The target was a bacterial phosphoribosylglycinamide formyltransferase.

Target sequence: MSASGGLKIAVFASGRGSNVRALADAIQAGIISNSTLSLVVSNNSICGALEFARQRNIPALHISRSQFRTDGEFTASLLITLGNFGVNFIALAGYMKKLPVELVKAFKNRIVNIHPALLPEFGGKGMYGMNVHNAVIERGVKVSGATVHLVDEEYDTGPIVLQERVEVLPSDTPESLAEKVLHVEHRLYPKAISLFAMGKVHVRGKEIIIYE

Starting minibinder sequence: GFTLEEIQQKADHLVNGFRNLGIVENDPEVAKKVIRGFVALVFPNLREKVSEEKYKEYRKRVVDVFIRYAKDIEDPEAKKALDDLIEEILKAQS

Here is the predicted structure of the unmutated complex.
């Protein structure tokens, strides 16, 4: 991180982007200190996340792999754009595409994702959105939650930054569980990113050390 | 767009990102792949849209951005990696 500044955050999203709103609100409220939401990027030209960003006068760009002939051209376009906005930190918020490996390496320890389960449980291929909550209910477990983790070369297994548990009641449906978990996400994600903004997160291999 | 200022700005933005992230120092091979991707993105598109004379001028201006950036690299191995790539780009132009 730059020694003199907080975070210049780009949020990548594919859909409605309720976590984009939660992060924008947290920055505006000062919960994430010395930081700006500099850019919202989506692979979809029309989506709630981009609409929200425009309504808040946050730069909003559609950049998708399909616009380019090669992975190298796509990666260069992303880095040109991120450089233009001075971005030093990336938050994934329902982003349904893999980031180019070169981008992940360039932003080593500067990319986070939030997952609506207690990783490593209910992670992996196909475990996104409602699929996670359906699986939790079907298995009959009594605890779920949300996980914020770093994104590295092996995206699904990056070090865990923070987790928070959510009780699964016998009366819960996938939908009621999803709502409870989303409420936790909206609190947990800003909290995790604020730790990066304050310089409190240190990475040793696959371990996260959070200071005071 | 395809004005000289726009092309140079794209190169400047890429270099700004590299400085902010320390890409060349931390992983010169990643830096080289990204610059190759940038060249692949910009040069053919530009060549299609402007005269050959303007293409050569704009290409030279982009390469100059990378040359100036290479002068700022303190780590000798990182600097050599970038200098070698710049030479590669220049040789691709006859």
């Amino acid at each position: 991180m730059s020694a003199s500044g907080g975070l210049k955050i780009a949020v990548f999203a594919s859909g409605r982007g309720s976590n984009v709103r939660a992060l924008a609100d947290a920055i505006q409220a000062g919960i994430i200190s010395n930081s700006t939401l500099s850019l919202v990027v989506s692979n979809n030209s029309i989506c709630g996340a981009l609409e929200f960003a425009r309504q808040r006068n946050i730069p909003a760009l559609h950049i998708s792999r399909s616009q380019f002939r090669t992975d190298g051209e796509f990666t260069a376009s992303l880095l040109i754009t991120l450089g233009n906005f001075g971005v030093n930190f990336i938050a994934l918020a329902g982003y349904m595409k893999k980031l180019p490996v070169e981008l992940v390496k360039a932003f080593k320890n500067r990319i986070v994702n939030i997952h609506p389960a207690l990783l490593p449980e209910f992670g992996g291929k196909g475990m996104y959105g409602m699929n996670v909550h359906n699986a939790v209910i079907e298995r009959g477990v009594k605890v779920s939650g949300a996980t914020v983790h770093l994104v590295d070369e092996e995206y699904d297994t990056g070090p865990i930054v923070l987790q928070e548990r959510v009780e699964v009641l016998p009366s819960d449906t996938p939908e009621s569980l999803a709502e409870k978990v989303l409420h936790v996400e909206h609190r947990l994600y800003p909290k995790a990113i604020s730790l990066f903004a304050m310089g409190k997160v240190h990475v040793r291999g696959k371990e996260i050390i959070i200071y005071e | 767009g395809f004005t000289l200022e726009e092309i140079q700005q794209k190169a400047d933005h890429l270099v700004n990102g590299f400085r902010n992230l320390g890409i060349v120092e931390n992983d010169p091979e990643v830096a080289k792949k990204v610059i190759r991707g940038f060249v692949a993105l910009v040069f053919p598109n530009l060549r299609e849209k402007v005269s050959e004379e303007k293409y050569k001028e704009y290409r030279k201006r982009v390469v100059d951005v990378f040359i100036r950036y290479a002068k700022d690299i303190e780590d000798p191995e990182a600097k050599k990696a970038l200098d070698d790539l710049i030479e590669e780009i220049l040789k691709a132009q006859s």

Every structure and effect described here was predicted by computation, and none was measured.

The first mutant changed H to N at position 13, in the binder's first helix, and predicted binding was much stronger. Histidine had rested against the target's N84 and hydrogen bonded to it. Asparagine did both and also touched the target's I80, suggesting that a smaller polar side chain fitted more snugly. This became the best design so far.

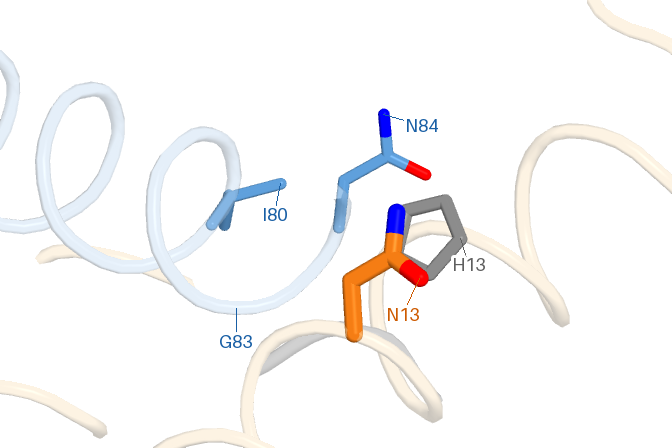
H to N at position 13 beside I80, G83 and N84, with the old side chain gray, the new one orange and target residues blue. Here and below, any dashes link polar atoms that lie close in one sampled model; a bond that most other predictions lack is treated as absent in the text.

Changing A to E at position 40, in the second helix, had a negative predicted effect. Alanine had sat against the target's E73, whereas glutamate only grazed R69, T70 and E73. An acid probably made a poor neighbor for E73, and the alanine stayed.

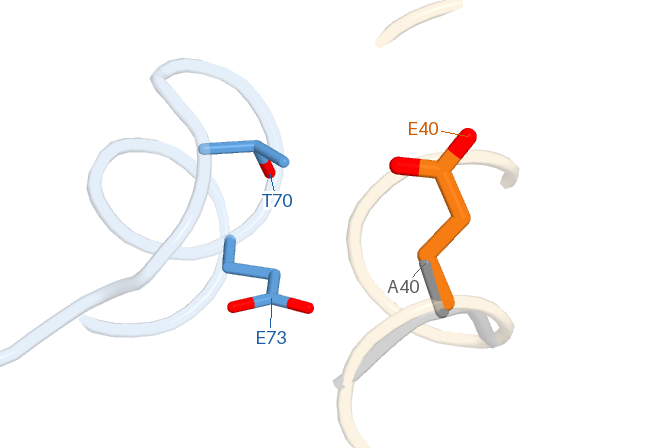
A to E at position 40, with target residues T70 and E73.

The next mutant combined K to L at position 10, in the first helix, with V to L at position 34, in the second. It was predicted to destabilize the complex severely. K10 had lain against the target's I80 and V34 against its L79, but the mutant could not be placed reliably on the target. Neither mutation could be blamed individually, and both were dropped.

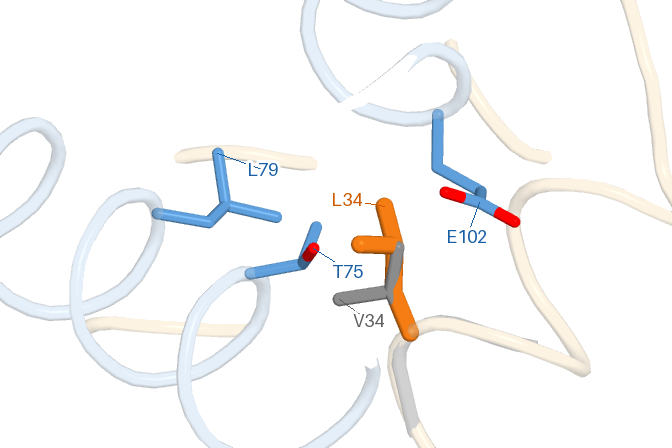
V to L at position 34, with target residues T75, L79 and E102.

With V to Y at position 30, in the second helix, predicted binding was much weaker. Valine had nestled against the target's E102 and K105, and the tyrosine mutant had no dependable binding position. The ring may have been too large for that space, and valine was retained.

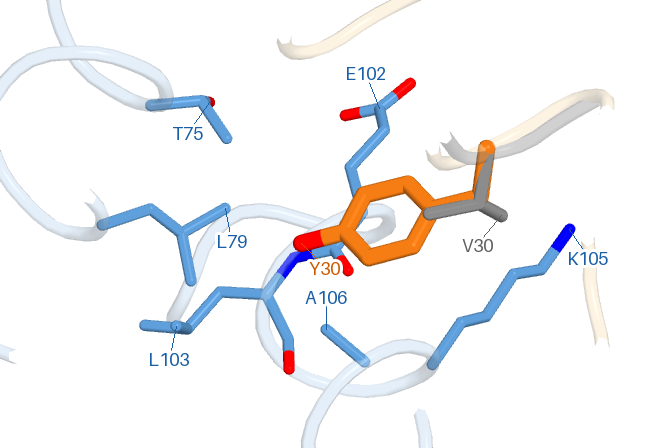
V to Y at position 30, overlaid on the earlier design's pose, with target residues T75, L79, E102, L103, K105 and A106.

A strongly negative predicted effect followed from K to P at position 10. Lysine had leaned on the target's I80, which proline scarcely reached. Proline also lacks the backbone NH needed for helical hydrogen bonding, so it may have disturbed the first helix as well. It was discarded.

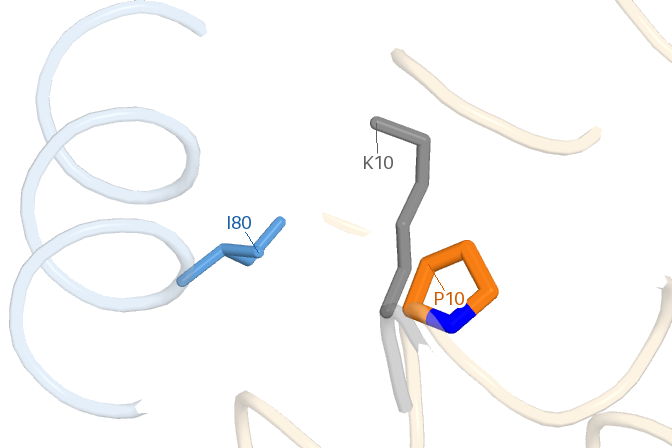
K to P at position 10, with target residue I80.

Mutating L to A at position 21, in the first helix, made predicted binding far weaker. Leucine had contacted the target's A106, F107 and R110, and with alanine the binder's placement became uncertain. A methyl group presumably could not cover this largely nonpolar patch, so leucine remained.

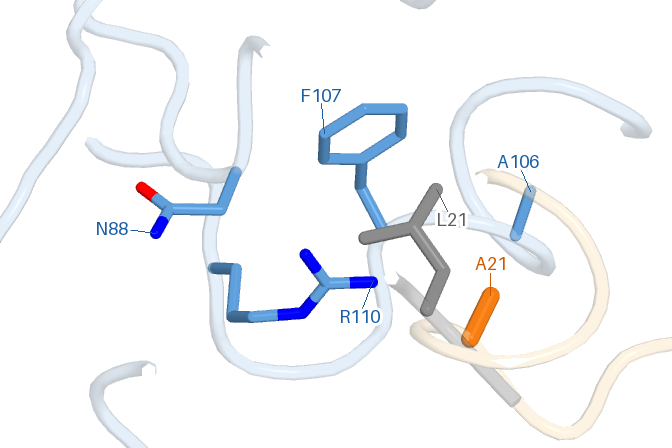
L to A at position 21, with target residues N88, A106, F107 and R110.

In the loop after the first helix, G to D at position 22 was predicted to stabilize the complex. Neither residue made a consistent contact with the target, so the contacts did not explain the gain, although replacing glycine could have limited the loop's flexibility. D22 joined N13 in the best design so far.

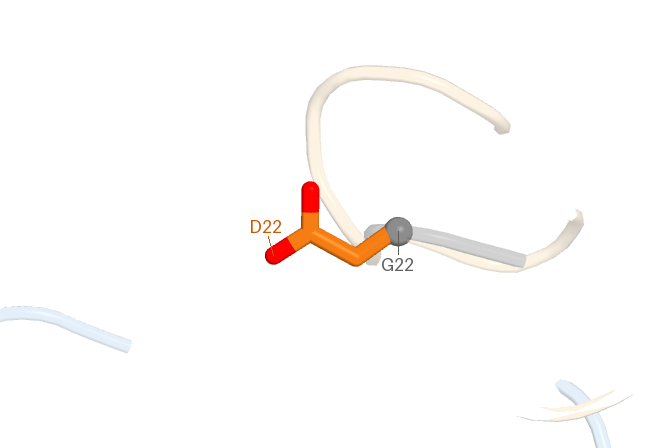
G to D at position 22, with no target residue near enough to show.

On this new background, A to E at position 40 had a large negative predicted effect. Where alanine had touched the target's E73, the glutamate mutant gave no trustworthy arrangement of the two proteins. Charge repulsion was again a plausible cause, and the mutation was left out.

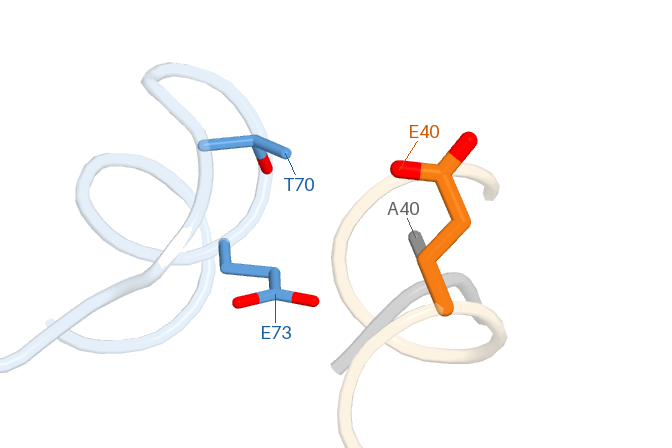
A to E at position 40, shown near the target's T70 and E73.

Predicted binding fell sharply with G to Y at position 17, in the first helix. Glycine had only brushed the target's G83. Tyrosine reached L79, L82, G83, V87 and F107 and hydrogen bonded to the backbone of L82 and V87, while the binder's D27 gained a salt bridge to the target's K105. However, the binder's N13 lost its packing against I80 and N84, and its L14 lost I80. The ring seemed to make its contacts by prying neighbors away, and glycine was kept.

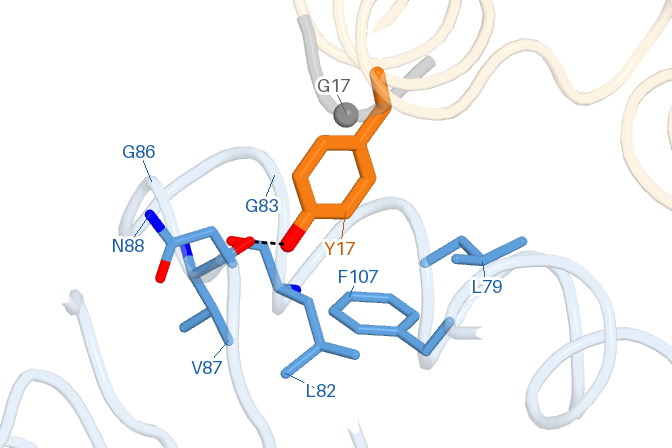
G to Y at position 17, with target residues L79, L82, G83, G86, V87, N88 and F107.

For I to V at position 23, in the loop after the first helix, the predicted effect was positive. Both side chains touched the target's A106. Elsewhere, the binder's V34 gained contact with the target's E102, while its K33 lost a salt bridge to that residue. The shorter side chain may have let the binder settle a little differently. V23 was carried forward.

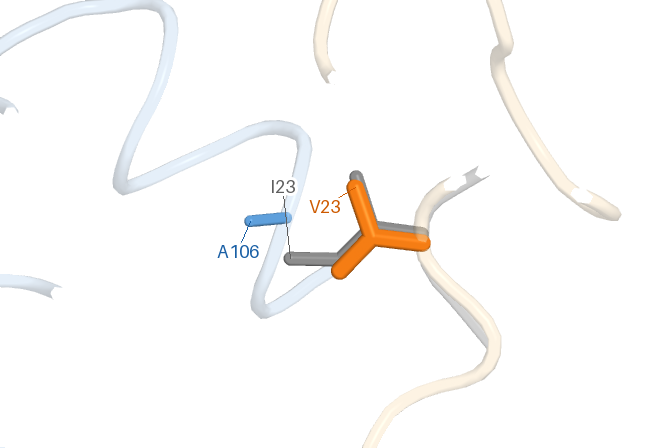
I to V at position 23, with target residue A106.

Replacing L with F at position 14, in the first helix, was predicted to destabilize the complex greatly. Both residues lay against the target's L79 and I80, so the contacts alone offered no explanation. A rigid, flat ring may have matched these branched side chains less well than leucine, which stayed.

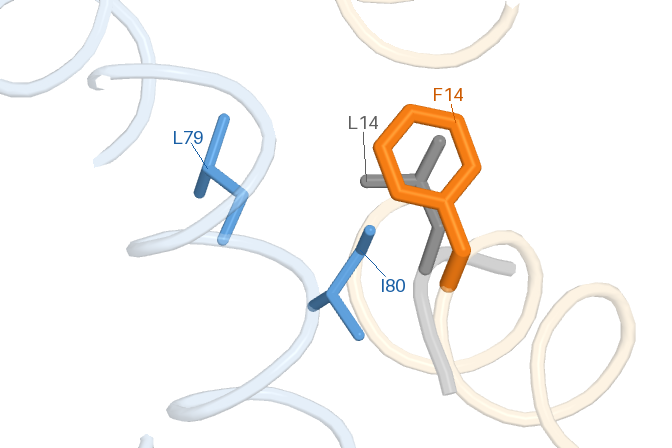
L to F at position 14, with target residues L79 and I80.

A to E at position 40, now alongside V23, left predicted binding much weaker. Alanine in this background only skimmed the target's R69 and E73. Glutamate pressed against E73, bringing two negative charges close, and the binder's L41 lost contact with the target's S77. This supported repulsion as the explanation on all three backgrounds, and alanine was again retained.

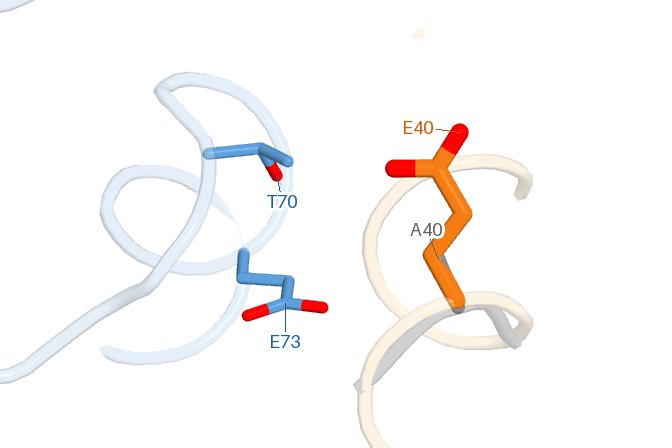
A to E at position 40, drawn with T70 and E73 of the target.

Two mutations in the second helix, F to I at position 38 and L to Y at position 41, together had a strongly negative predicted effect. F38 had covered the target's I80, and L41 had fitted against F68, E73 and S77. The mutant's docking was unreliable. Lost packing at 38 or crowding at 41 could have been responsible, and neither mutation was kept.

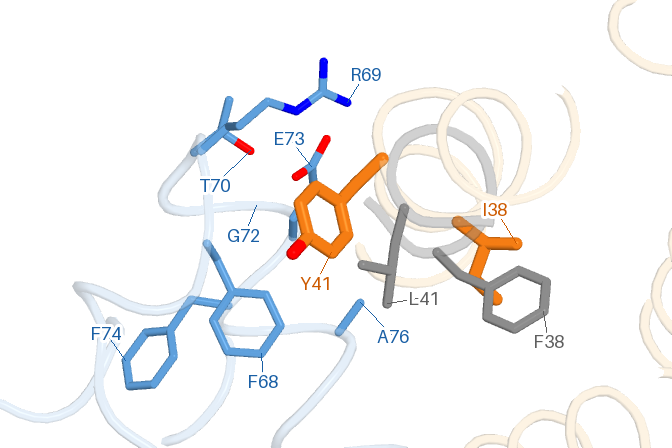
F to I at position 38 and L to Y at position 41, overlaid on the earlier design's pose, with target residues F68, R69, T70, G72, E73, F74 and A76.

When N was changed to Y at position 13, predicted binding became far weaker. Tyrosine preserved the contacts with the target's I80 and N84, including the hydrogen bond to N84, but the binder's L41 lost S77. Since histidine, asparagine and tyrosine all made that hydrogen bond, compact size seemed the likelier advantage of asparagine, which remained.

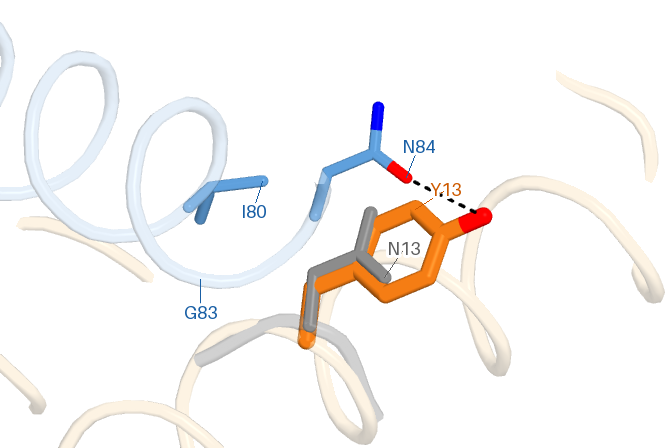
N to Y at position 13, with target residues I80, G83 and N84.

Pairing V to L at position 24 with I to P at position 73, both in binder loops, was predicted to stabilize the complex. Neither position touched the target consistently, before or after. The binder's A40 and P44 gained backbone hydrogen bonds to the target's R69, and L21 gained contact with A106, while N13 lost its hydrogen bond to N84 and V34 lost contact with E102. The effect was probably indirect and could not be assigned to either mutation. Both were kept.

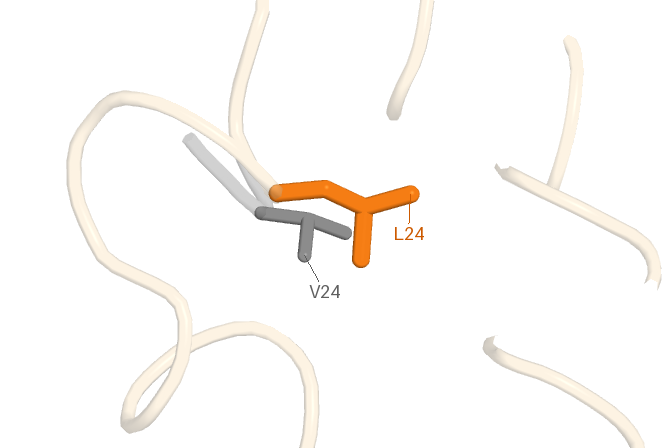
V to L at position 24, with no target residue close enough to draw.

That mutant was the best design overall, carrying N13, D22, V23, L24 and P73. Its interface was modelled with confidence, and its predicted binding was much stronger than that of the starting design.

Final sequence: GFTLEEIQQKADNLVNGFRNLDVLENDPEVAKKVIRGFVALVFPNLREKVSEEKYKEYRKRVVDVFIRYAKDPEDPEAKKALDDLIEEILKAQS

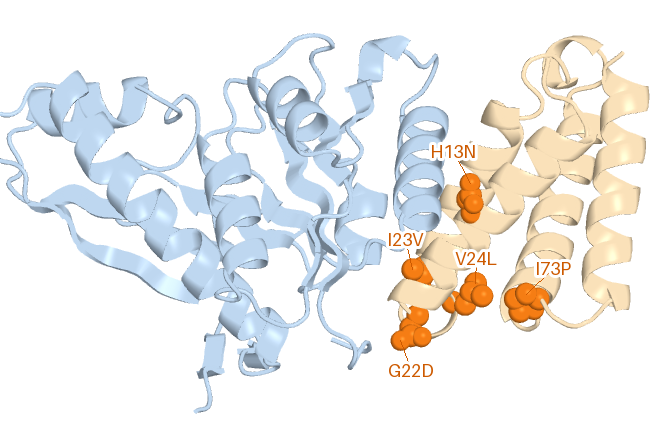
The final complex, with the target pale blue, the binder pale orange and side chains that differ from the start as orange spheres.

Taken together, the predictions favored closely fitted, mostly nonpolar side chains over the target's A76, L79 and I80, supplied by the binder's L14, V34 and F38, with K10 and a compact, polar N13 alongside, the latter reaching N84. The patch around the target's A106, F107 and R110 favored a full leucine at binder position 21, with valine at 23 against A106. The binder's V30 and K33 met the target's E102, while L41 lay against F68, E73 and S77. Position 40 did better with small, uncharged alanine, near the backbone hydrogen bonds to the target's R69.

The predictions argued against an acid facing the target's E73, proline at binder position 10, trimming L21 to alanine, and large aromatic rings at 13, 14, 17 or 30, even where a ring added contacts. They favored preserving the fit of the two helices while allowing modest changes in the binder's loops.